# Tuning a minibinder against an oxidoreductase gamma subunit

The target is the gamma subunit of a bacterial pyruvate/2-ketoisovalerate 2-oxoacid:acceptor oxidoreductase, and the binder is an 81-residue miniprotein.

Target sequence: MIYKVLLAGDGGQGVQTIADLICRAAFKKGLEVTEIPNYGLEQRGGASLSFVQISDTKIGYPKFSCADLMLIISNQGRERSLAQKGANTQIIDIKDFKDELEAKKISSQNINIFFLKVLASFFEENGIFNKVDLEQVFEEKFGKKENWLEIKDIFNK

Starting binder: GGANAVLQLSSEDGIAKIYVLAEDGSRHLLLEKPVNDENVKDIVDFFYRIFEKFMEVLKEDPDISDEELVRKMRKIVKAMQ

Here is the predicted structure of the unmutated complex.
């Protein structure tokens, strides 16, 4: 099974951080993975996209035209990802989380961490990663930062 | 040209591979390394450092050919090791 994930946001929102952690988890689990950052968008301004495929079998094509899952964390990311939306594409869109983000006081700089938690639950539900797989690589990347306790708290909210 | 090329990270049979994927679909290997528990972080971190250099090359020379881009990237990656 090949699972096709498009991560879409603005530059500086940490889309690449999310992609980084997915790739680390896939490497550690011995899964096949491909990742193509900022495909076709760096020359057009501030969008940041990452095209990720995760599989228990070989991945024949590094690109995809239809995503199984789209994470959209900005208006520009939503616009730029329309081409990869199919009838069965599942969408996690920041516009649907406004009340929760406000209630939990998630700052703009921590949006990527909040949505990493959302993805962790989604990946576990679909049998791609256990939540622990992403939590381990998350702690490895952030566990020595001065604000680690804040970041950890956001991931657990 | 080179402006339509992308950088690709993959894991294939436990081997991490970093390619320039040219506009015509051809893949040009920059680096391969067997994956183990000790080097995963380093491989992924290195990929994003290569990506930063890749974007710098394209920004400095937007008309670069795929062939020249690959040659520059191989030289850059070798120097970074």
């Amino acid at each position: 099974m090949i699972y096709k994930v498009l991560l879409a946001g603005d530059g500086g929102q940490g889309v690449q951080t999310i992609a980084d952690l997915i790739c680390r988890a896939a490497f550690k689990k011995g899964l096949e993975v491909t990742e193509i950052p900022n495909y076709g968008l760096e020359q057009r301004g501030g969008a940041s996209l990452s095209f990720v495929q995760i599989s228990d079998t070989k991945i024949g094509y590094p690109k995809f035209s239809c995503a199984d899952l789209m994470l959209i964390i900005s208006n520009q990311g939503r616009e730029r990802s329309l081409a990869q939306k199919g009838a069965n594409t599942q969408i996690i869109d920041i516009k649907d989380f406004k009340d929760e983000l406000e209630a939990k006081k998630i700052s703009s700089q921590n949006i990527n961490i909040f949505f990493l938690k959302v993805l962790a639950s989604f990946f576990e539900e679909n049998g791609i990663f256990n939540k622990v797989d992403l939590e381990q690589v998350f702690e490895e990347k952030f566990g020595k930062k001065e604000n680690w306790l804040e970041i950890k708290d956001i991931f657990n909210k | 040209g080179g402006a339509n090329a992308v950088l690709q990270l993959s894991s294939e049979d436990g081997i991490a591979k970093i390619y320039v994927l040219a506009e015509d679909g051809s893949r040009h290997l920059l680096l391969e390394k067997p994956v183990n528990d000790e080097n995963v972080k380093d491989i992924v971190d290195f990929f994003y450092r290569i990506f930063e250099k890749f974007m710098e090359v394209l920004k400095e020379d937007p008309d670069i050919s795929d062939e020249e881009l690959v040659r520059k990237m191989r030289k850059i990656v070798k120097a970074m090791q």

The site on the target includes a helix bearing D20, R24 and F27, a strand running from E32 toward P37, and a loop around K58 to K63. The binder's first strand pairs with that target strand through backbone hydrogen bonds, while the binder's first helix lies against the target helix and P37.

All structures here are computed, and every effect on binding is a judgement drawn from a model's assessment of the interface, with nothing measured. Each mutant is built on the running best and compared with it.

## G14V and L58F

With binder swaps G14V and L58F, the modelled interface deteriorates sharply. Loop position 14 only grazes the target, and helix position 58 has no lasting contact with either side chain. Yet the pose shifts, and binder L9 loses its backbone hydrogen bond to target E35. Valine may fit poorly in a turn that glycine allows, though either swap could be responsible.

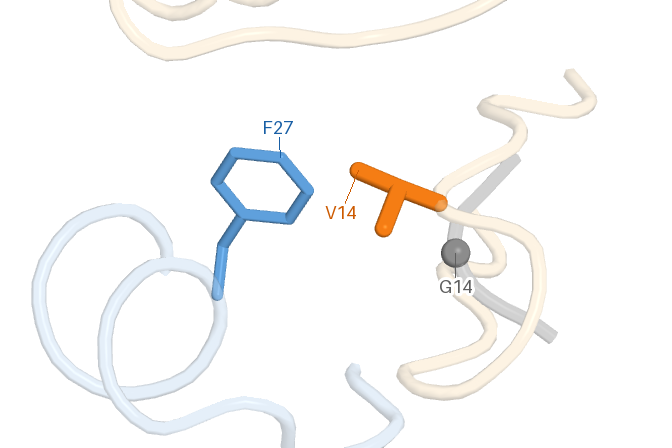
G14V beside target F27, with the old side chain gray, the new one orange and target residues blue. Dashes in these pictures mark polar contacts in a single prediction; the text goes by what most predictions agree on, which may be fewer bonds.

## S11L

S11L, in the binder's first strand, improves predicted binding. Serine already touches target F27 and shares a backbone hydrogen bond with target V33. Leucine keeps both and also rests against V33, so it probably fills this nonpolar patch better. Nearby, binder E12 gains a hydrogen bond to the backbone of target I59, while binder D13 loses its salt bridge to target K58. This becomes the running best.

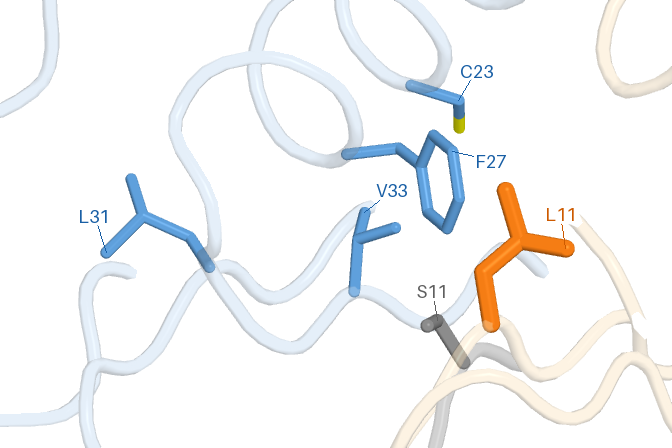
S11L with target C23, F27, L31 and V33.

## L9I and D13E

Pairing L9I with D13E reduces predicted binding. Isoleucine preserves the strand pairing with target E35 and adds contact with that residue, while the loop glutamate retains the backbone hydrogen bond to target E32. The visible cost is next door, where binder E12 no longer bonds to target I59. That may explain the decline, and neither swap is kept.

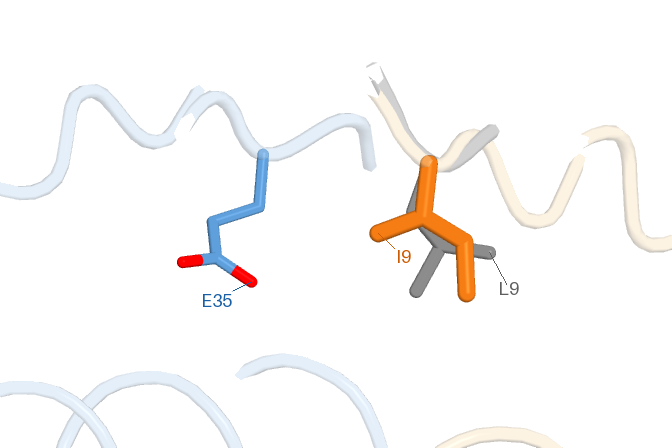
L9I next to target E35.

## E12Q and F51L

The modelled interface improves with E12Q and F51L. Binder E12 sits close to target E32, placing like charges together. Glutamine removes that charge, keeps the hydrogen bond to target I59 and nestles against it. On the binder helix, leucine still touches target P37 but gives up Y39. Relief of repulsion is a plausible explanation, although the swaps are not separated. Both join the running best.

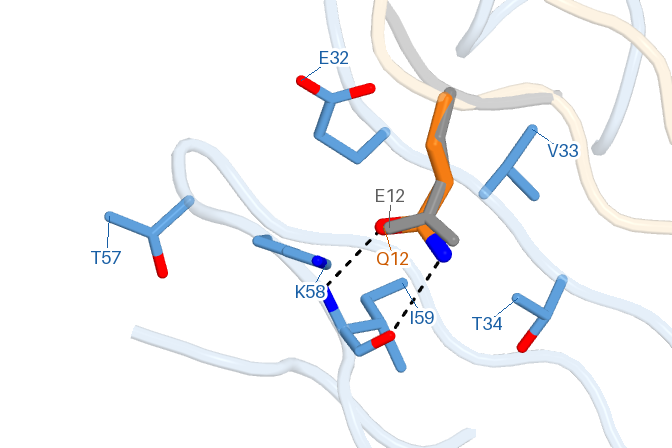
E12Q among target E32, V33, T34, K58 and I59.

## L21F

L21F leaves predicted binding essentially unchanged. From the binder's second strand, leucine touches target I36 and P62, whereas phenylalanine lies along Y61, P62 and K63. The ring seems to trade one surface for another, so leucine stays.

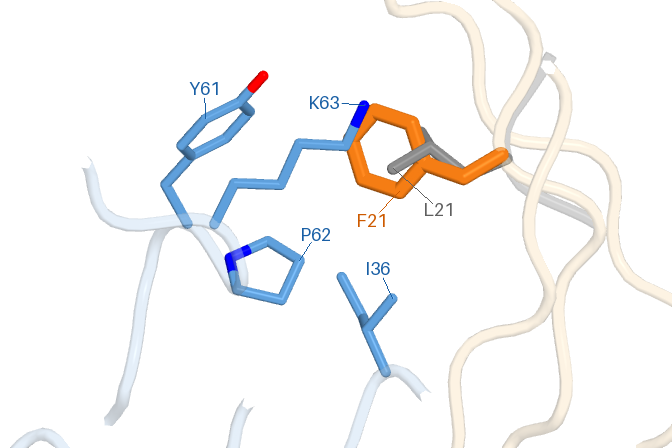
L21F with target I36, Y61, P62 and K63.

## V40I and K59H

Predicted binding falls with the helix swaps V40I and K59H. Isoleucine stays on target F27 but exchanges K28 for R24, and histidine loses the lysine's faint contact with target Q43. Binder Y48 also stops leaning on target E35, while gaining a bond to the backbone of Q16. The helix may be seated less well, but the contacts single out neither swap.

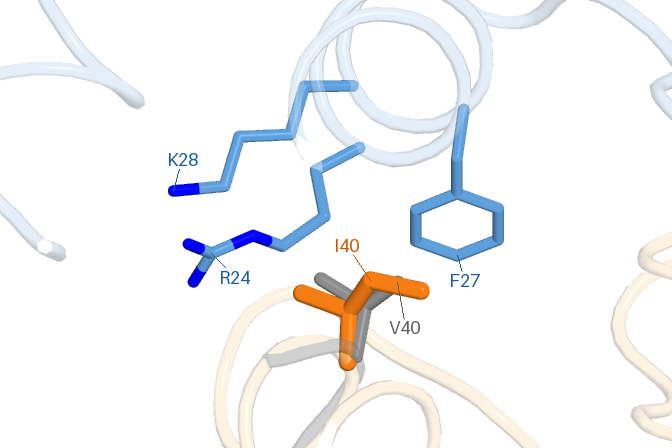
V40I beside target R24, F27 and K28.

## Y48H and L51F

Y48H with L51F makes no real difference to predicted binding. Histidine keeps the tyrosine's hydrogen bond to target E35, but loses contact with Q16 and the bond to the D20 backbone. Phenylalanine spreads from target P37 onto N38 and Y39. These changes may offset each other, and the running best stands.

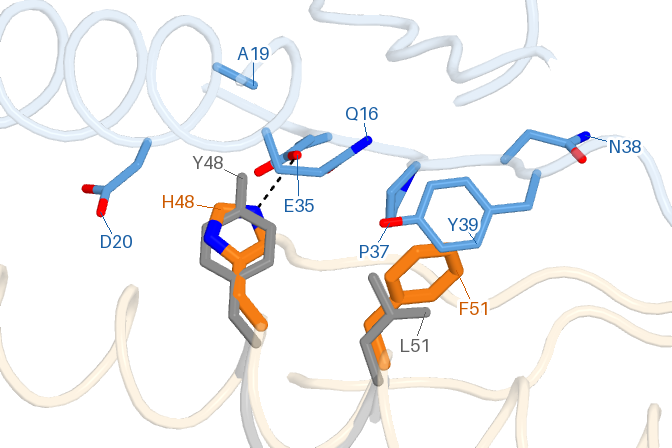
Y48H and L51F with target Q16, D20, E35, P37, N38 and Y39.

## V44I and Y48H

The modelled interface holds level under V44I and Y48H. Isoleucine adds target C23 to the valine's contacts with D20 and R24. This time histidine touches target Q16 and hydrogen bonds to D20, leaving E35 behind. Binder position 48 apparently has more than one way to meet these polar residues. Neither swap is carried forward.

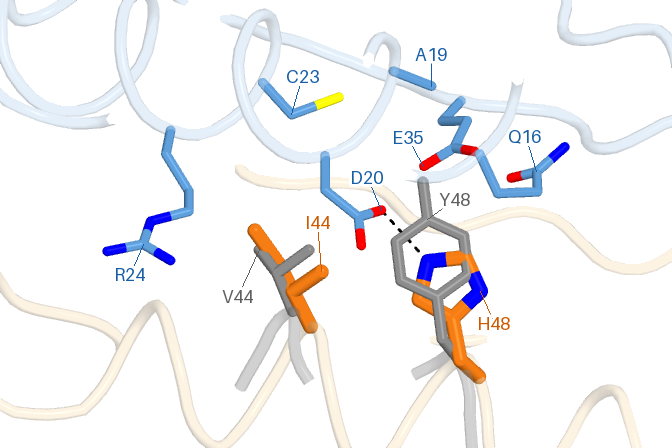
V44I and Y48H with target Q16, D20, C23, R24 and E35.

## K59R

Predicted binding is unchanged by K59R. The binder's lysine only brushes target Q43, and arginine brushes both Q43 and L41. A swap that preserves charge at the rim has little to alter, and lysine remains.

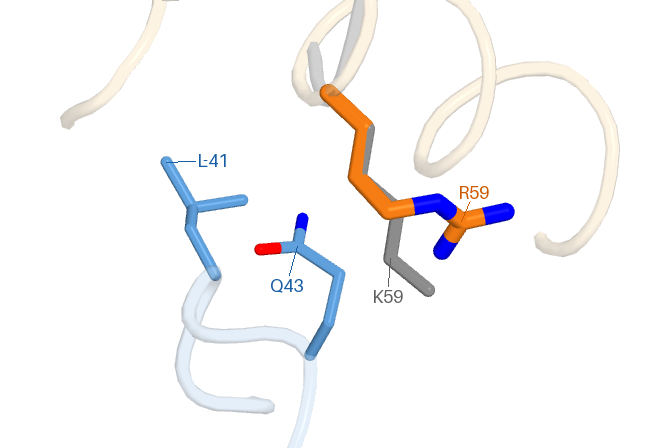
K59R near target L41 and Q43.

## Q12K

Q12K reduces predicted binding. A positive charge beside target E32 might look attractive, but the lysine also lands near target K58. It loses the glutamine's contact and hydrogen bond with target I59, and binder D13 loses its backbone bond to E32. With both charges nearby on the target, a neutral hydrogen-bonding side chain seems the better fit, so glutamine stays.

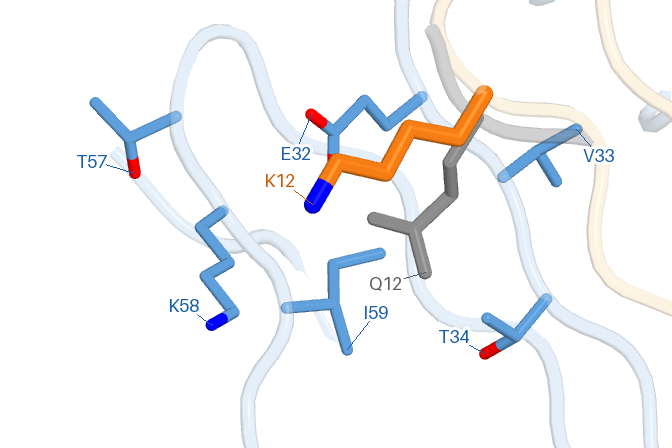
Q12K among target E32, V33, T34, K58 and I59.

## K41Q and L51R

A large drop in predicted binding follows K41Q and L51R. Glutamine replaces a like-charge encounter with target R24 by a hydrogen bond, which looks favorable. Arginine still touches target P37, but brings a charge to a nonpolar contact. Meanwhile, binder V44 loses target R24, and binder Y48 loses its bond to the D20 backbone and its packing against E35. Arginine is the likelier cause, though it is not tested alone.

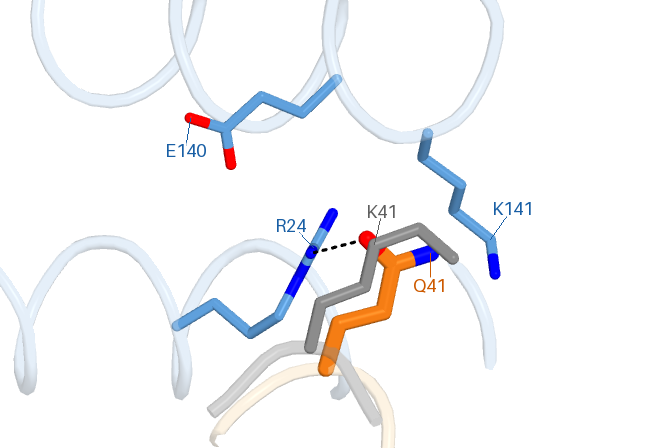
K41Q with target R24, E140 and K141.

## N36L

N36L has no appreciable effect on predicted binding. This binder loop position just skims target F27 with either side chain, so the added hydrophobic surface probably goes unused. Asparagine is retained.

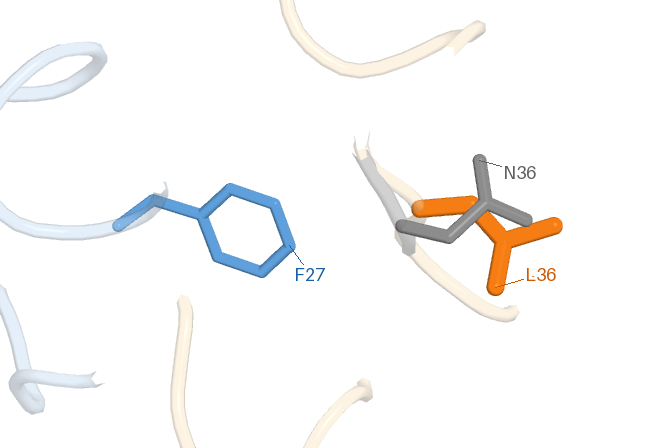
N36L near target F27.

## Q8V and V44I

Together, Q8V and V44I improve the modelled interface. Valine touches target I36 and P62 as glutamine does, and isoleucine keeps the contacts with target D20 and R24. The gains appear around the binder's sheet: V6 reaches target K63, L21 reaches target Y61, and R27 hydrogen bonds to the backbone of target G60.

Valine favors strands and suits these nonpolar neighbors, so it may settle the sheet against the target loop. V44I brought no gain alongside Y48H, which hints at Q8V without isolating it. Both enter the running best.

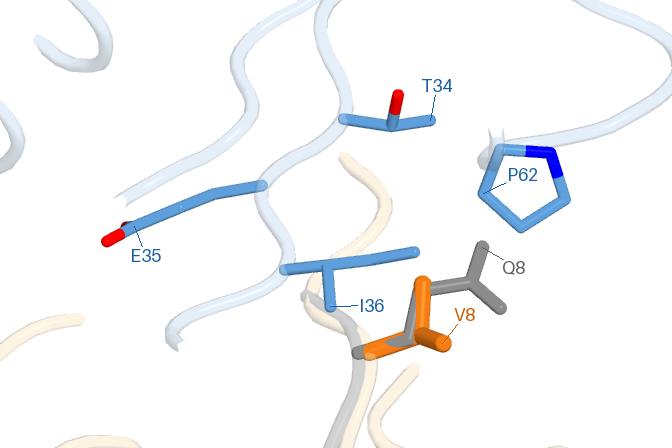
Q8V with target T34, E35, I36 and P62.

## L11M and N36I

Predicted binding stays about the same with L11M and N36I. Methionine keeps the contact and backbone pairing with target V33, exchanging F27 for C23. Isoleucine in the binder loop remains at the fringe of target F27. The patch at binder position 11 seems to accept another sizeable hydrophobic residue, but the running best is not replaced.

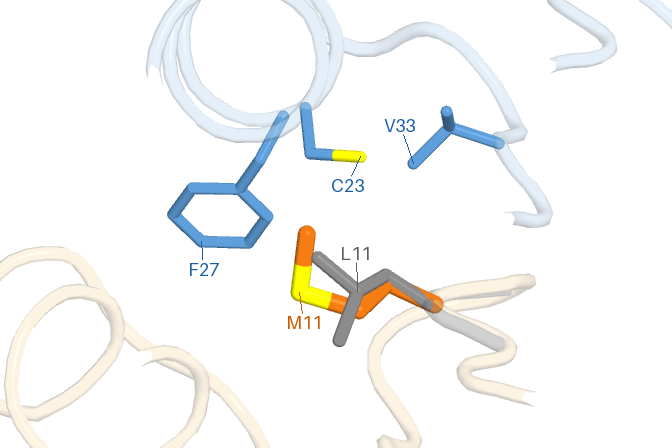
L11M with target C23, F27 and V33.

## R27E and F47A

R27E and F47A leave the modelled interface about as good as before. Glutamate in the binder's third strand gives up the bond to target G60, and alanine in the helix no longer reaches target P37. Smaller contacts rearrange elsewhere, without clearly explaining the tolerance. Neither original contact appears essential, though both residues stay.

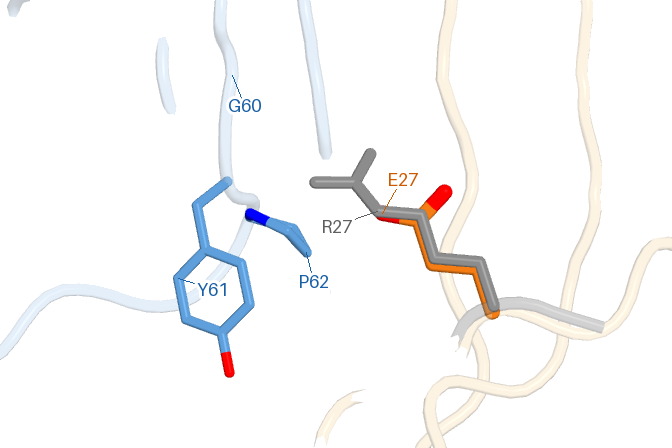
R27E near target G60, Y61 and P62.

## K41N and D45E

K41N with D45E produces no clear change in predicted binding. Asparagine hydrogen bonds to target R24 and E140, while glutamate exchanges a like-charge approach to target D20 for a salt bridge with R24. Binder V6 loses target K63. The tidier charge pairing may earn little because water competes for such groups, and the swaps are dropped.

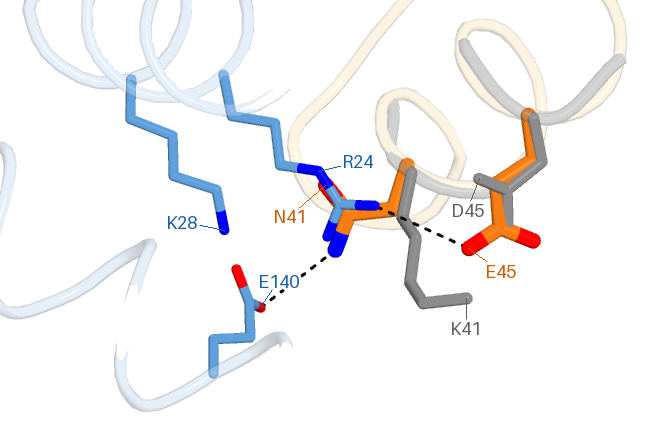
K41N and D45E with target R24, K28 and E140.

## L7F and L51V

The modelled interface is no better or worse with L7F and L51V. Binder strand position 7 only grazes target E35, I36 and P37 either way. Valine maintains the leucine's contacts with target P37 and Y39, suggesting that a small hydrophobic residue suffices there. The running best stands.

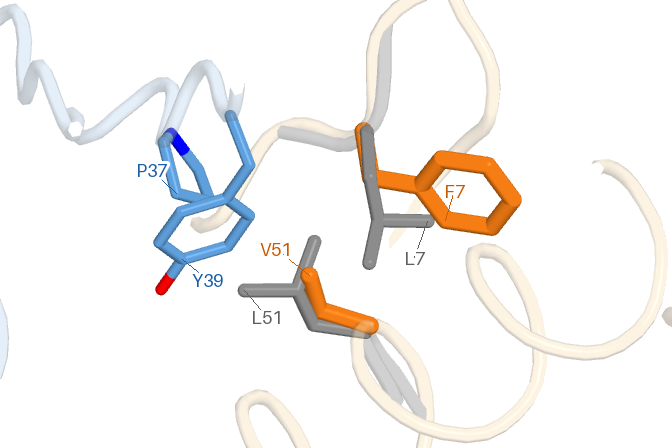
L7F and L51V with target P37 and Y39.

## V8N and L11S

V8N and L11S greatly reduce predicted binding, and the binder adopts a different pose. Asparagine leaves target I36 and P62 for E32 and T34, hydrogen bonding to E32. Serine still touches target F27 but loses V33, including the backbone pairing. Making both positions polar probably removes the anchors that hold the strand in place, and the mutant is discarded.

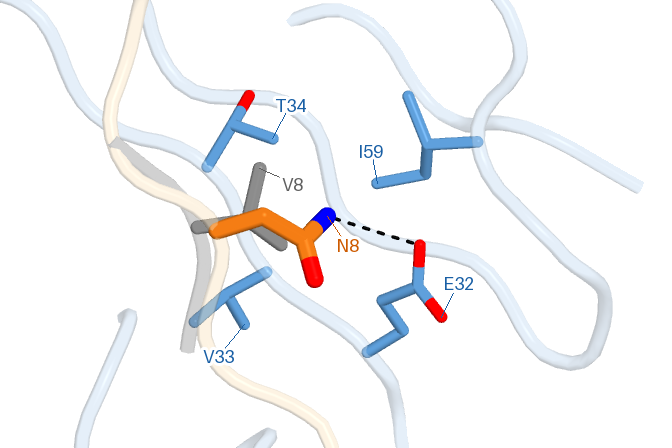
V8N with target E32, V33, T34 and I59, with the old binder laid onto the new pose.

## The overall best design

The best design carries Q8V, S11L, E12Q, V44I and F51L. Its predicted binding is much improved over the start, and its interface is modelled with confidence.

Final binder: GGANAVLVLSLQDGIAKIYVLAEDGSRHLLLEKPVNDENVKDIIDFFYRILEKFMEVLKEDPDISDEELVRKMRKIVKAMQ

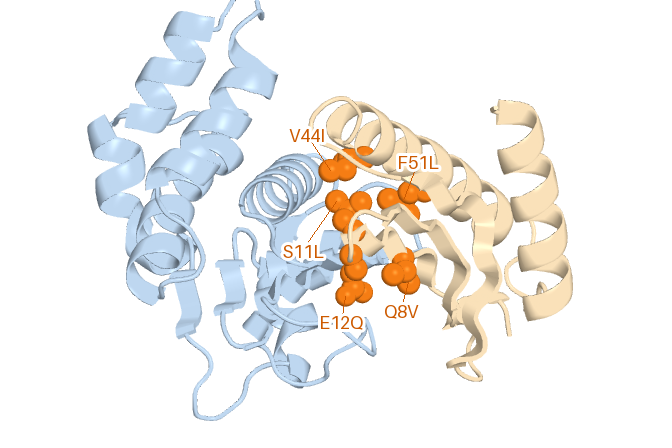
The whole final complex, with the target pale blue, the binder pale orange and side chains that differ from the start as orange spheres.

## What this target wants

The predictions favor a binder strand paired with target V33 and E35 and held by hydrophobic side chains. Binder position 11 wants leucine, or perhaps methionine, against target V33 and the neighboring helix. Valine at binder position 8 suits target I36 and P62. At binder position 12, neutral glutamine can bond to target I59 without repelling E32 or K58.

On the binder helix, the favored design has valine at 40 against target F27, isoleucine at 44 against D20 and R24, a hydrogen-bonding ring at 48 near D20 and E35, and a hydrophobic residue at 51 against P37. Extra bulk at binder positions 21 and 36, or better charge pairing at 41 and 45, brings no predicted gain.

The predictions argue against lysine at binder position 12 and against making 8 and 11 polar together. Arginine at 51 and replacement of G14 also call for caution, although each appears only with a second swap.